Binder variants against a Nostocales UspA domain-containing protein

The target is a UspA domain-containing protein from Nostocales, and the sequence used here may be just one domain of it. The binding site is a largely hydrophobic surface formed by a helix, neighbouring loops and a strand, with a few charged side chains alongside.

Target sequence: MFNKILVAVNNTEVGKQVFEKAVSLAVATNAELLLLHVISPFDDDYLGASALDTQNAYGTTQVHSVEHYMGQWNNLKQEGIDFLTLLTNQAIAKGVTADFTQELGEPSRLICEIARSWNADLIILGRRGLHGLSEFLLGSVSNYVLHHAPCSVLTVQGISTTTPDTPVTLR

Starting design, a 79-residue minibinder: SLEALNRELSKLADKAIDEVREARRAGDKRKTPIYILHRYARQLVKDLERKGVKSPEEIEDAYLRFVFIFKIKAKAQLN

The two are predicted to dock like this:
């Protein structure tokens, strides 16, 4: 059936639903699972309303240094790694051979590039639910992946009641 | 030097902001700030590669700095 499943995940309700479907399928098919988290310094927040410049004594000033934002970026990267580690351990606990990677860039291209280089035979992604990238994932990422993927693609239609503005992940 | 890099990236961000303003004056709804930002950022990466910058870390650093410079300027200038 499928032997190597690439799943695009994020730390949202829909992203967790995508992960759960991927794990269930990997268990059923005895497949390897690679978790991919794509991060971007410009998420789907509007200009001027980024999580990178809130809740800080200096966060309301327009004069935050570039170095301040570089530091905040590194914190977000680490939070993403912690998230991927947790999900990967959950998959392993269910008997799945699993690993993860975190990549900086544009998700539609990166999903296809990683699928090709890892020799995936299935890509699993959400239709709207990847946190921080919803503007790029409202069909345009799904459409790009469906058109350019080197393998089969499964889209998971998630149900979310939360707003697109995702708060700081686990503290 | 880092100061020279930041000055060059700031000039590039000014050009991107000018293009946003021109798109707004022309009523071109397709050229949003985020659309223009991504186009400029992709061109920055291509230009660095063409100039012989091979270090992925140097390219990533310049990319991130450009994005943050643009966000700071856009917040100040495009309200």
């Amino acid at each position: 059936m499928f032997n190597k499943i690439l799943v695009a995940v994020n730390n949202t309700e829909v992203g967790k639903q995508v992960f759960e479907k991927a794990v269930s399928l990997a268990v059923a098919t005895n497949a390897e699972l690679l978790l991919l988290h794509v991060i971007s310094p410009f998420d789907d927040d509007y200009l001027g309303a980024s999580a990178l410049d809130t809740q800080n004594a200096y966060g309301t000033t327009q004069v935050h240094s570039v170095e301040h934002y570089m530091g905040q970026w590194n914190n977000l990267k680490q939070e993403g790694i912690d998230f991927l580690t947790l999900l990967t351990n959950q998959a392993i606990a269910k008997g799945v051979t699993a690993d993860f990677t975190q990549e900086l860039g544009e998700p539609s291209r990166l999903i296809c590039e990683i699928a090709r280089s890892w020799n995936a035979d299935l890509i699993i992604l959400g239709r709207r639910g990847l946190h921080g990238l919803s503007e790029f994932l409202l069909g345009s990422v799904s459409n790009y992946v469906l058109h350019h993927a080197p393998c089969s693609v499964l889209t998971v239609q998630g149900i979310s009641t939360t707003t697109p503005d995702t708060p700081v992940t686990l503290r | 030097s880092l100061e020279a890099l930041n000055r060059e990236l700031s000039k590039l961000a000014d050009k991107a902001i000018d293009e946003v303003r021109e798109a707004r004056r022309a009523g071109d709804k397709r050229k949003t700030p985020i659309y223009i930002l991504h186009r400029y950022a992709r061109q920055l990466v291509k230009d660095l590669e063409r100039k012989g910058v091979k270090s992925p870390e140097e390219i990533e650093d310049a990319y991130l700095r450009f994005v943050f410079i643009f966000k700071i300027k856009a917040k100040a200038q495009l309200n």

The starting binder engages mainly through helix 3. Its L64 and F68 rest against target P41, M70 and W73, while its E60, R65 and K75 form salt bridges with target K77, E67 and D53, respectively. From helix 2, binder I34 and L37 meet the target loop residue F42.

All structures and binding effects here are computed, not measured. Each mutant is built on and compared with the reference, the best design so far, which at first is the starting design.

Mutant 1. Predicted consequence of L64->F with F68->Y: greatly weakened binding. In the reference, both helix 3 residues lie against target P41, M70 and W73, with L64 also reaching target L104 and F68 reaching target L52 and Y69. The mutant cannot be placed reliably on the target. Extra bulk at 64 or a hydroxyl at 68 may fit this hydrophobic patch poorly, but the effects cannot be separated. Neither edit is kept.

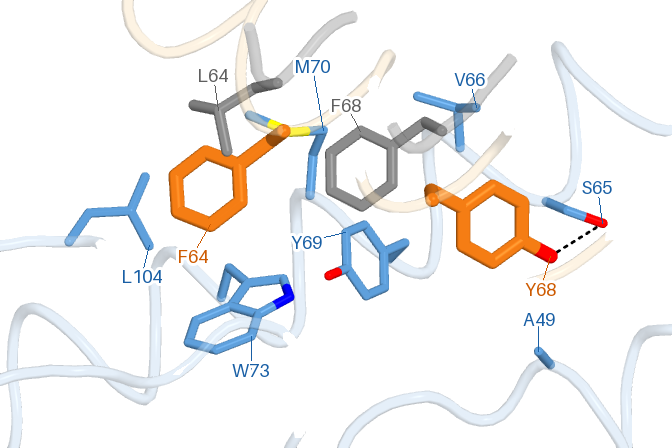
Binder edits L64->F and F68->Y, with old side chains in gray, new ones in orange, and target residues including Y69, M70, W73 and L104 in blue. In every panel, a dashed line is a polar contact in that particular model; only those that persist from model to model count as bonds in the text.

Mutant 2. F68->R leaves the design a far weaker binder in the prediction. The phenyl ring that sits among target P41, L52, Y69, M70 and W73 gives way to a flexible, charged side chain, and no dependable bound arrangement emerges. Burying a charge among these residues is probably costly, as is losing the ring. F68 stays.

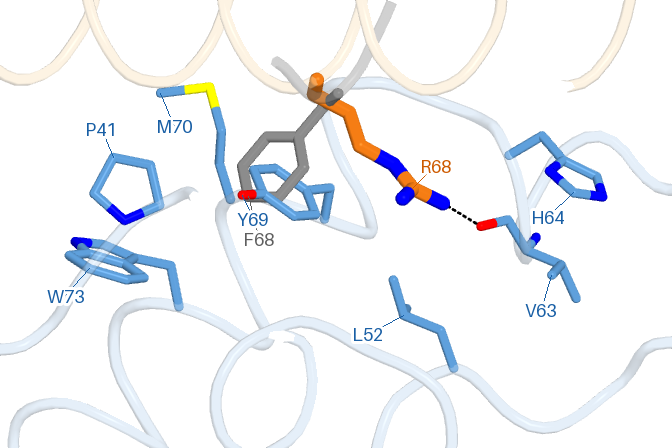
Binder edit F68->R, shown with target P41, L52, Y69, M70 and W73.

Mutant 3. Our model suggests that I72->Y has little effect on recognition of the target. On helix 3, the isoleucine contacts target Y69, whereas the tyrosine lies along target T61, Q62 and S65. The binder shifts: its S10 hydrogen-bonds to target Q62, its I69 meets that same glutamine, and its F68 reaches target V66. The new contacts seem only to offset what is given up, and the reference stands.

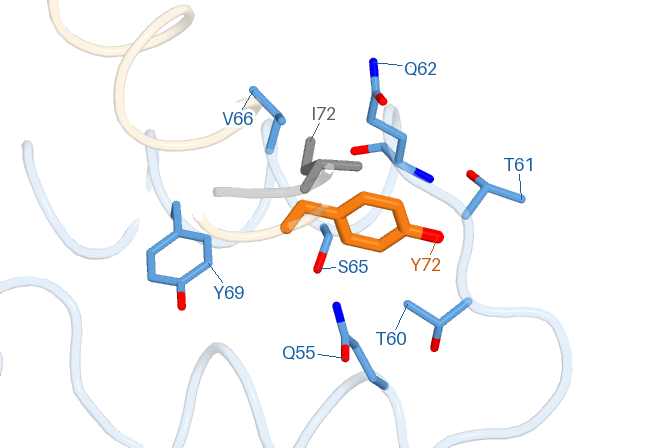
Binder edit I72->Y, shown with target T61, Q62, S65 and Y69.

Mutant 4. The way I see it, D61->E with K71->L is a predicted gain for binding. Both are on helix 3, where residue 61 only grazes target M70 before and after. Binder K71 touches target F42 and hydrogen-bonds to S50 and the P41 backbone; the leucine instead settles against target L52, and the binder repositions. Pairing nonpolar side chains is a plausible source of the gain, though this mutant alone cannot assign it. Both edits enter the reference.

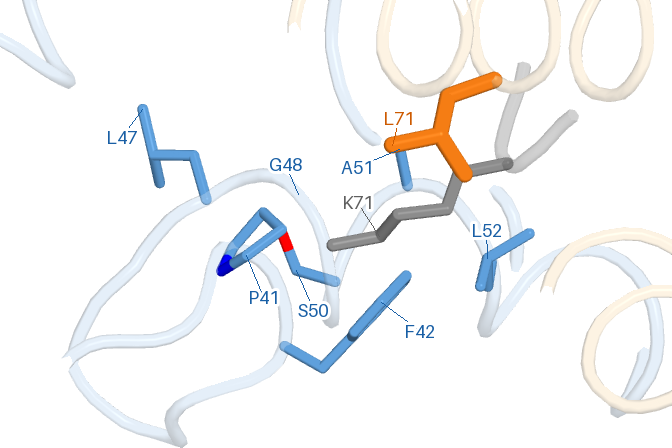
Binder edit K71->L, shown with target P41, F42, S50 and L52.

Mutant 5. Computed consequence of H38->K: strengthened binding. This helix 2 position leans on target F42 as either histidine or lysine, and elsewhere binder F68 loses touch with target P41. Lysine's flexible methylene chain may suit the ring, but the contacts do not really explain the improvement. K38 is carried forward.

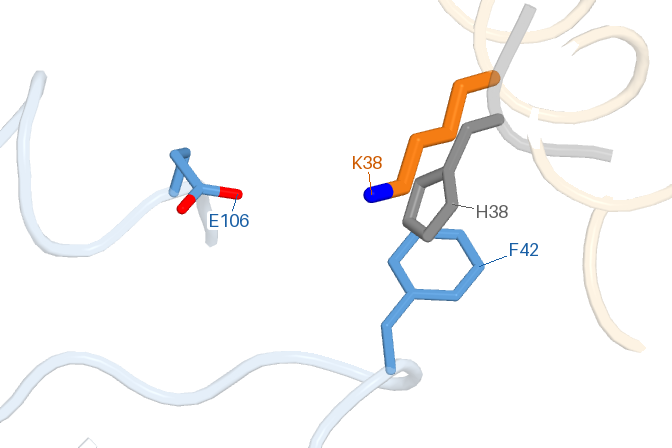
Binder edit H38->K, shown with target F42 and E106.

Mutant 6. E60->L with K75->H is predicted to leave the design a much weaker binder. These residues flank the contact face of helix 3. In the reference, E60 pairs with target K77 and touches L104, while K75 now rests on target T54 and V63. The mutant has no trustworthy placement. Leucine cannot keep the salt bridge, which may matter, but the histidine could also contribute. Both edits are dropped.

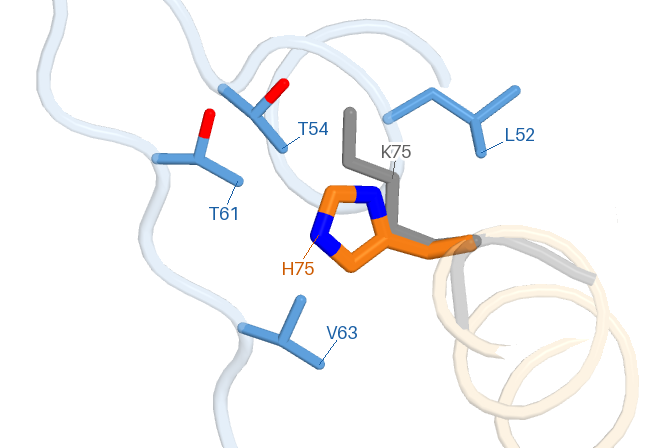
Binder edit K75->H, overlaid on the reference pose, with target L52, T54, T61 and V63.

Mutant 7. Our model suggests that L71->K hinders recognition of the target. The restored lysine gives up target L52 and regains the hydrogen bond to the target P41 backbone. Binder Y63 and F68 pick up target F42 and P41, respectively, but binder R42 comes close to the like-charged target R109. With E61 still present, this isolates a modelled preference for leucine at 71, perhaps from its nonpolar packing or from avoiding that repulsion. L71 stays.

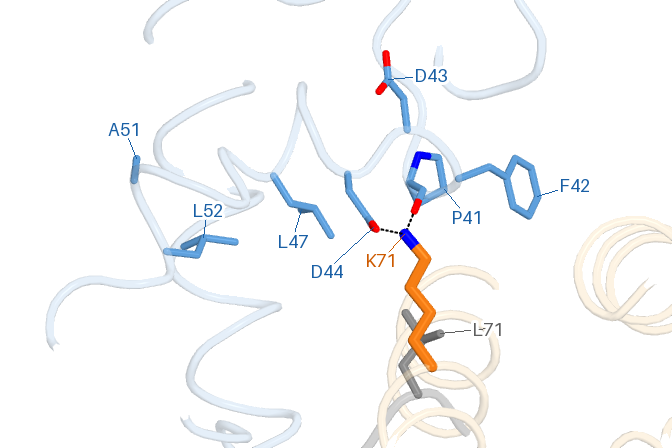
Binder edit L71->K, shown with target P41, F42, D44, L47 and L52.

Mutant 8. As I read the prediction, K75->S is close to a non-event for binding. The lysine lies against target T54 and V63, which the short serine only brushes. That packing therefore seems to contribute little. The reference keeps K75.

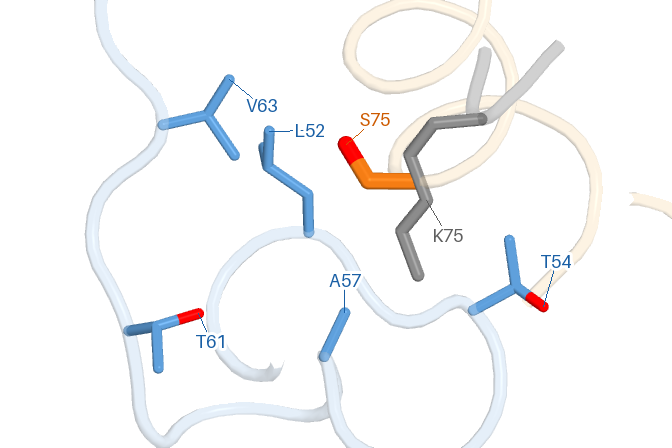
Binder edit K75->S, shown with target T54, T61 and V63.

Mutant 9. Modelled consequence of L37->Y: sharply weakened binding. Leucine and tyrosine both contact target F42 from helix 2, so the contacts offer no clear cause. The larger, stiffer ring may be hard to accommodate beside that loop. The edit is not kept.

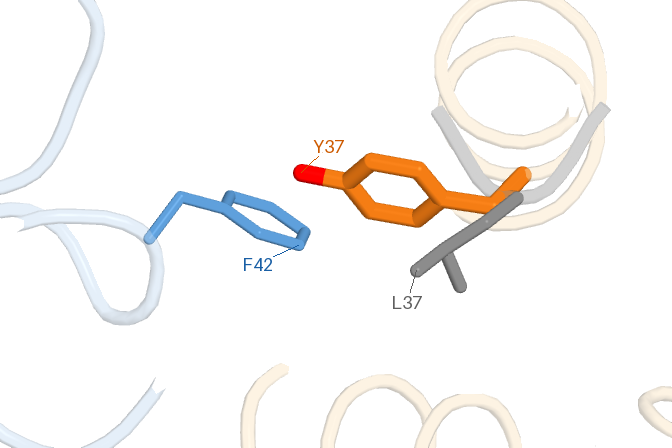
Binder edit L37->Y, shown with target F42.

Mutant 10. I72->M with K75->I leaves the design a far weaker predicted binder. In the reference, binder I72 fits against target S65, V66 and Y69, and binder K75 against T54 and V63. The mutant yields no reliable complex to inspect. A flexible methionine might fill the isoleucine's place poorly, or a branched hydrophobe might be awkward at 75, but neither is tested alone. The reference is unchanged.

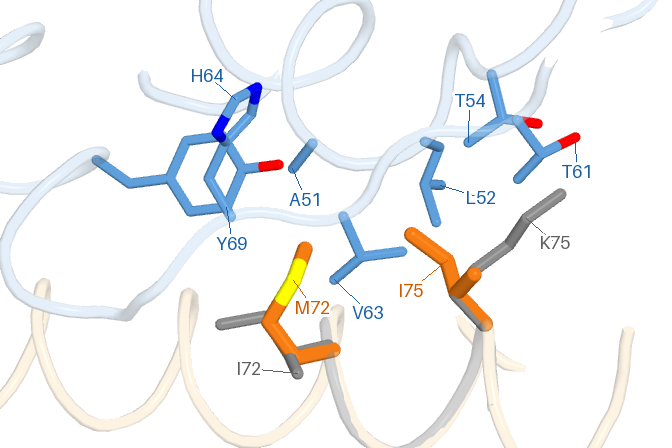
Binder edits I72->M and K75->I, overlaid on the reference pose, with target T54, V63, H64 and Y69.

Mutant 11. Our model suggests that V67->L with L71->V impairs recognition of the target. Position 67 on helix 3 keeps its contacts with target P41 and F42, while the shorter valine at 71 meets target L47 in place of L52. Binder I34 and F70 now touch L52, apparently without compensating. Side-chain shape seems to matter even among hydrophobic residues, although either edit could be responsible. Both are set aside.

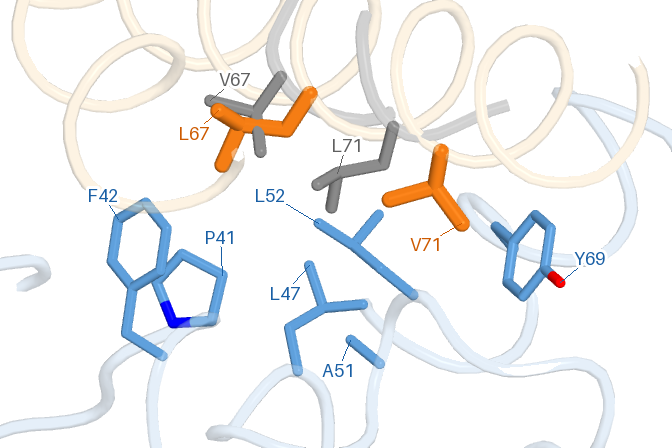
Binder edits V67->L and L71->V, shown with target P41, F42, L47 and L52.

Mutant 12. The way I see it, L64->V with L71->K is roughly neutral for predicted binding. Valine retains target P41, M70 and W73 but no longer reaches L104. The lysine leaves target L52, hydrogen-bonds to the P41 backbone, contacts L47 and forms a salt bridge with D44; binder N6 also gains a hydrogen bond to target E67. These added interactions may explain why lysine is tolerated here, unlike in mutant 7. The reference retains both leucines.

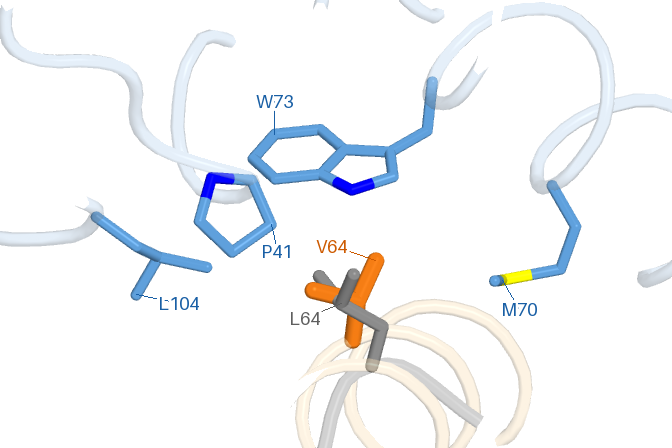
Binder edit L64->V, shown with target P41, M70, W73 and L104.

Mutant 13. Expected consequence of F68->M: greatly weakened binding. The reference phenylalanine nestles against target Y69, M70 and W73, and with methionine the binder finds no convincing position. Since methionine is also nonpolar, the patch probably needs the broad, flat ring as well as hydrophobicity. F68 stays.

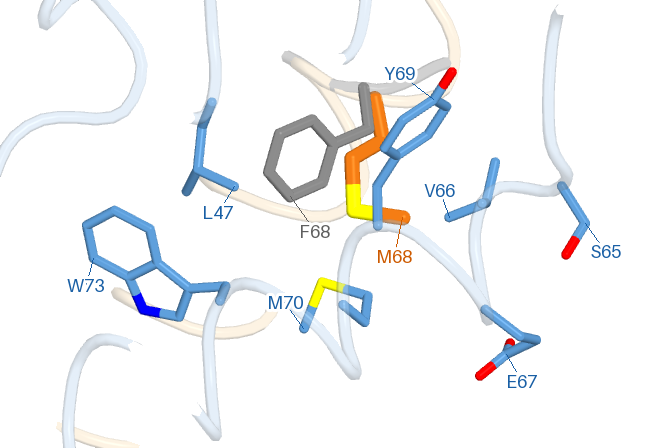
Binder edit F68->M, overlaid on the reference pose, with target V66, Y69, M70 and W73.

Mutant 14. I69->K with K75->S leaves the design a much weaker binder in the model. On helix 3, I69 sits against target V66, which the lysine hardly reaches. Residue 75 trades target T54 and V63 for glancing contact with T60 and T61. The binder moves, and its R65 loses target M70. Because K75->S alone changes little in mutant 8, the charge replacing a hydrophobe at 69 is the likelier cause, though the edits may interact. Neither is kept.

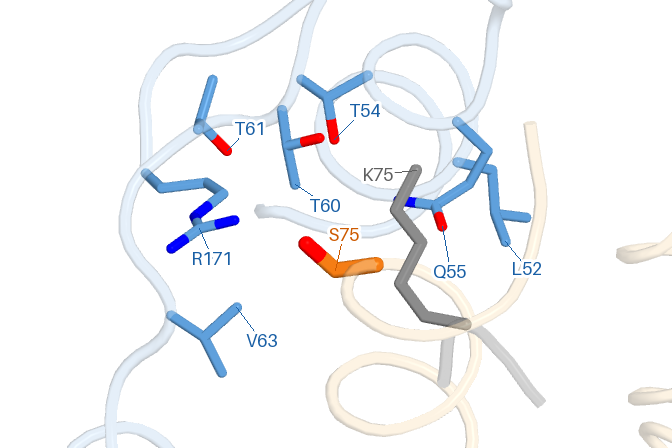
Binder edit K75->S, shown with target T54, T60, T61 and V63.

Mutant 15. Our model suggests that L37->N enhances recognition of the target. Asparagine maintains the helix 2 contact with target F42, while binder F68 regains target P41 and binder L71 adds target Y69. Taken with the tyrosine in mutant 9, this hints that a compact residue at 37 lets helix 3 seat more closely. N37 joins the reference.

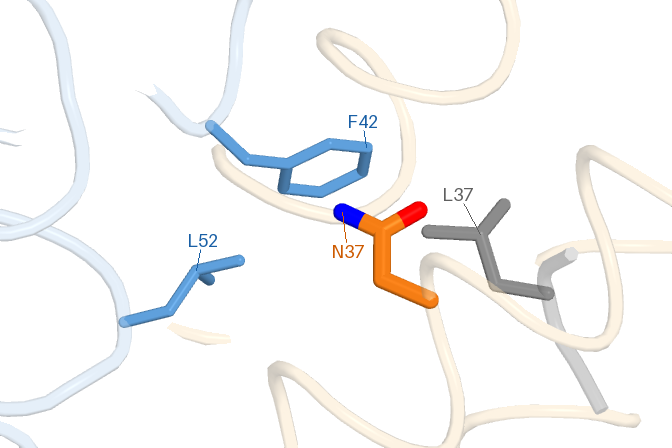
Binder edit L37->N, shown with target F42 and L52.

The best design overall is mutant 15, which carries L37->N, H38->K, D61->E and K71->L. It is predicted to bind far better than the starting design, and its interface is modelled with confidence.

Final sequence: SLEALNRELSKLADKAIDEVREARRAGDKRKTPIYINKRYARQLVKDLERKGVKSPEEIEEAYLRFVFIFLIKAKAQLN

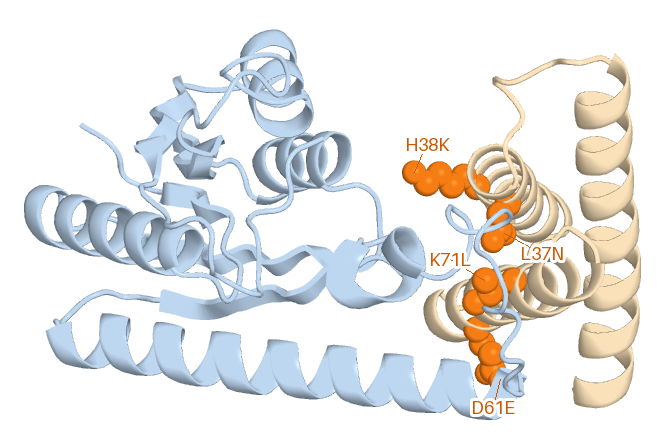
The whole final complex, with the target in pale blue, the binder in pale orange, and side chains that differ from the start as orange spheres.

For this target, the predictions favor a hydrophobic face on binder helix 3, centred on phenylalanine at 68 against target P41, Y46, Y69, M70 and W73. Binder Y63, L64 and V67 extend that face around target P41. Leucine is preferred at 71, against target A51, L52 and Y69, although lysine is tolerated together with valine at 64. Isoleucine suits 69 and 72, with tyrosine also accepted at 72, and 75 can be lysine or serine. The best design keeps salt bridges from binder E60 and R65 to target K77 and E67, though neither is tested alone. On helix 2, beside target F42, the predictions favor compact asparagine at 37 and lysine at 38.

They argue against arginine or methionine at 68, tyrosine at 37 and probably lysine at 69. They also disfavor L64->F with F68->Y, E60->L with K75->H, I72->M with K75->I, and V67->L with L71->V, each judged only as a pair.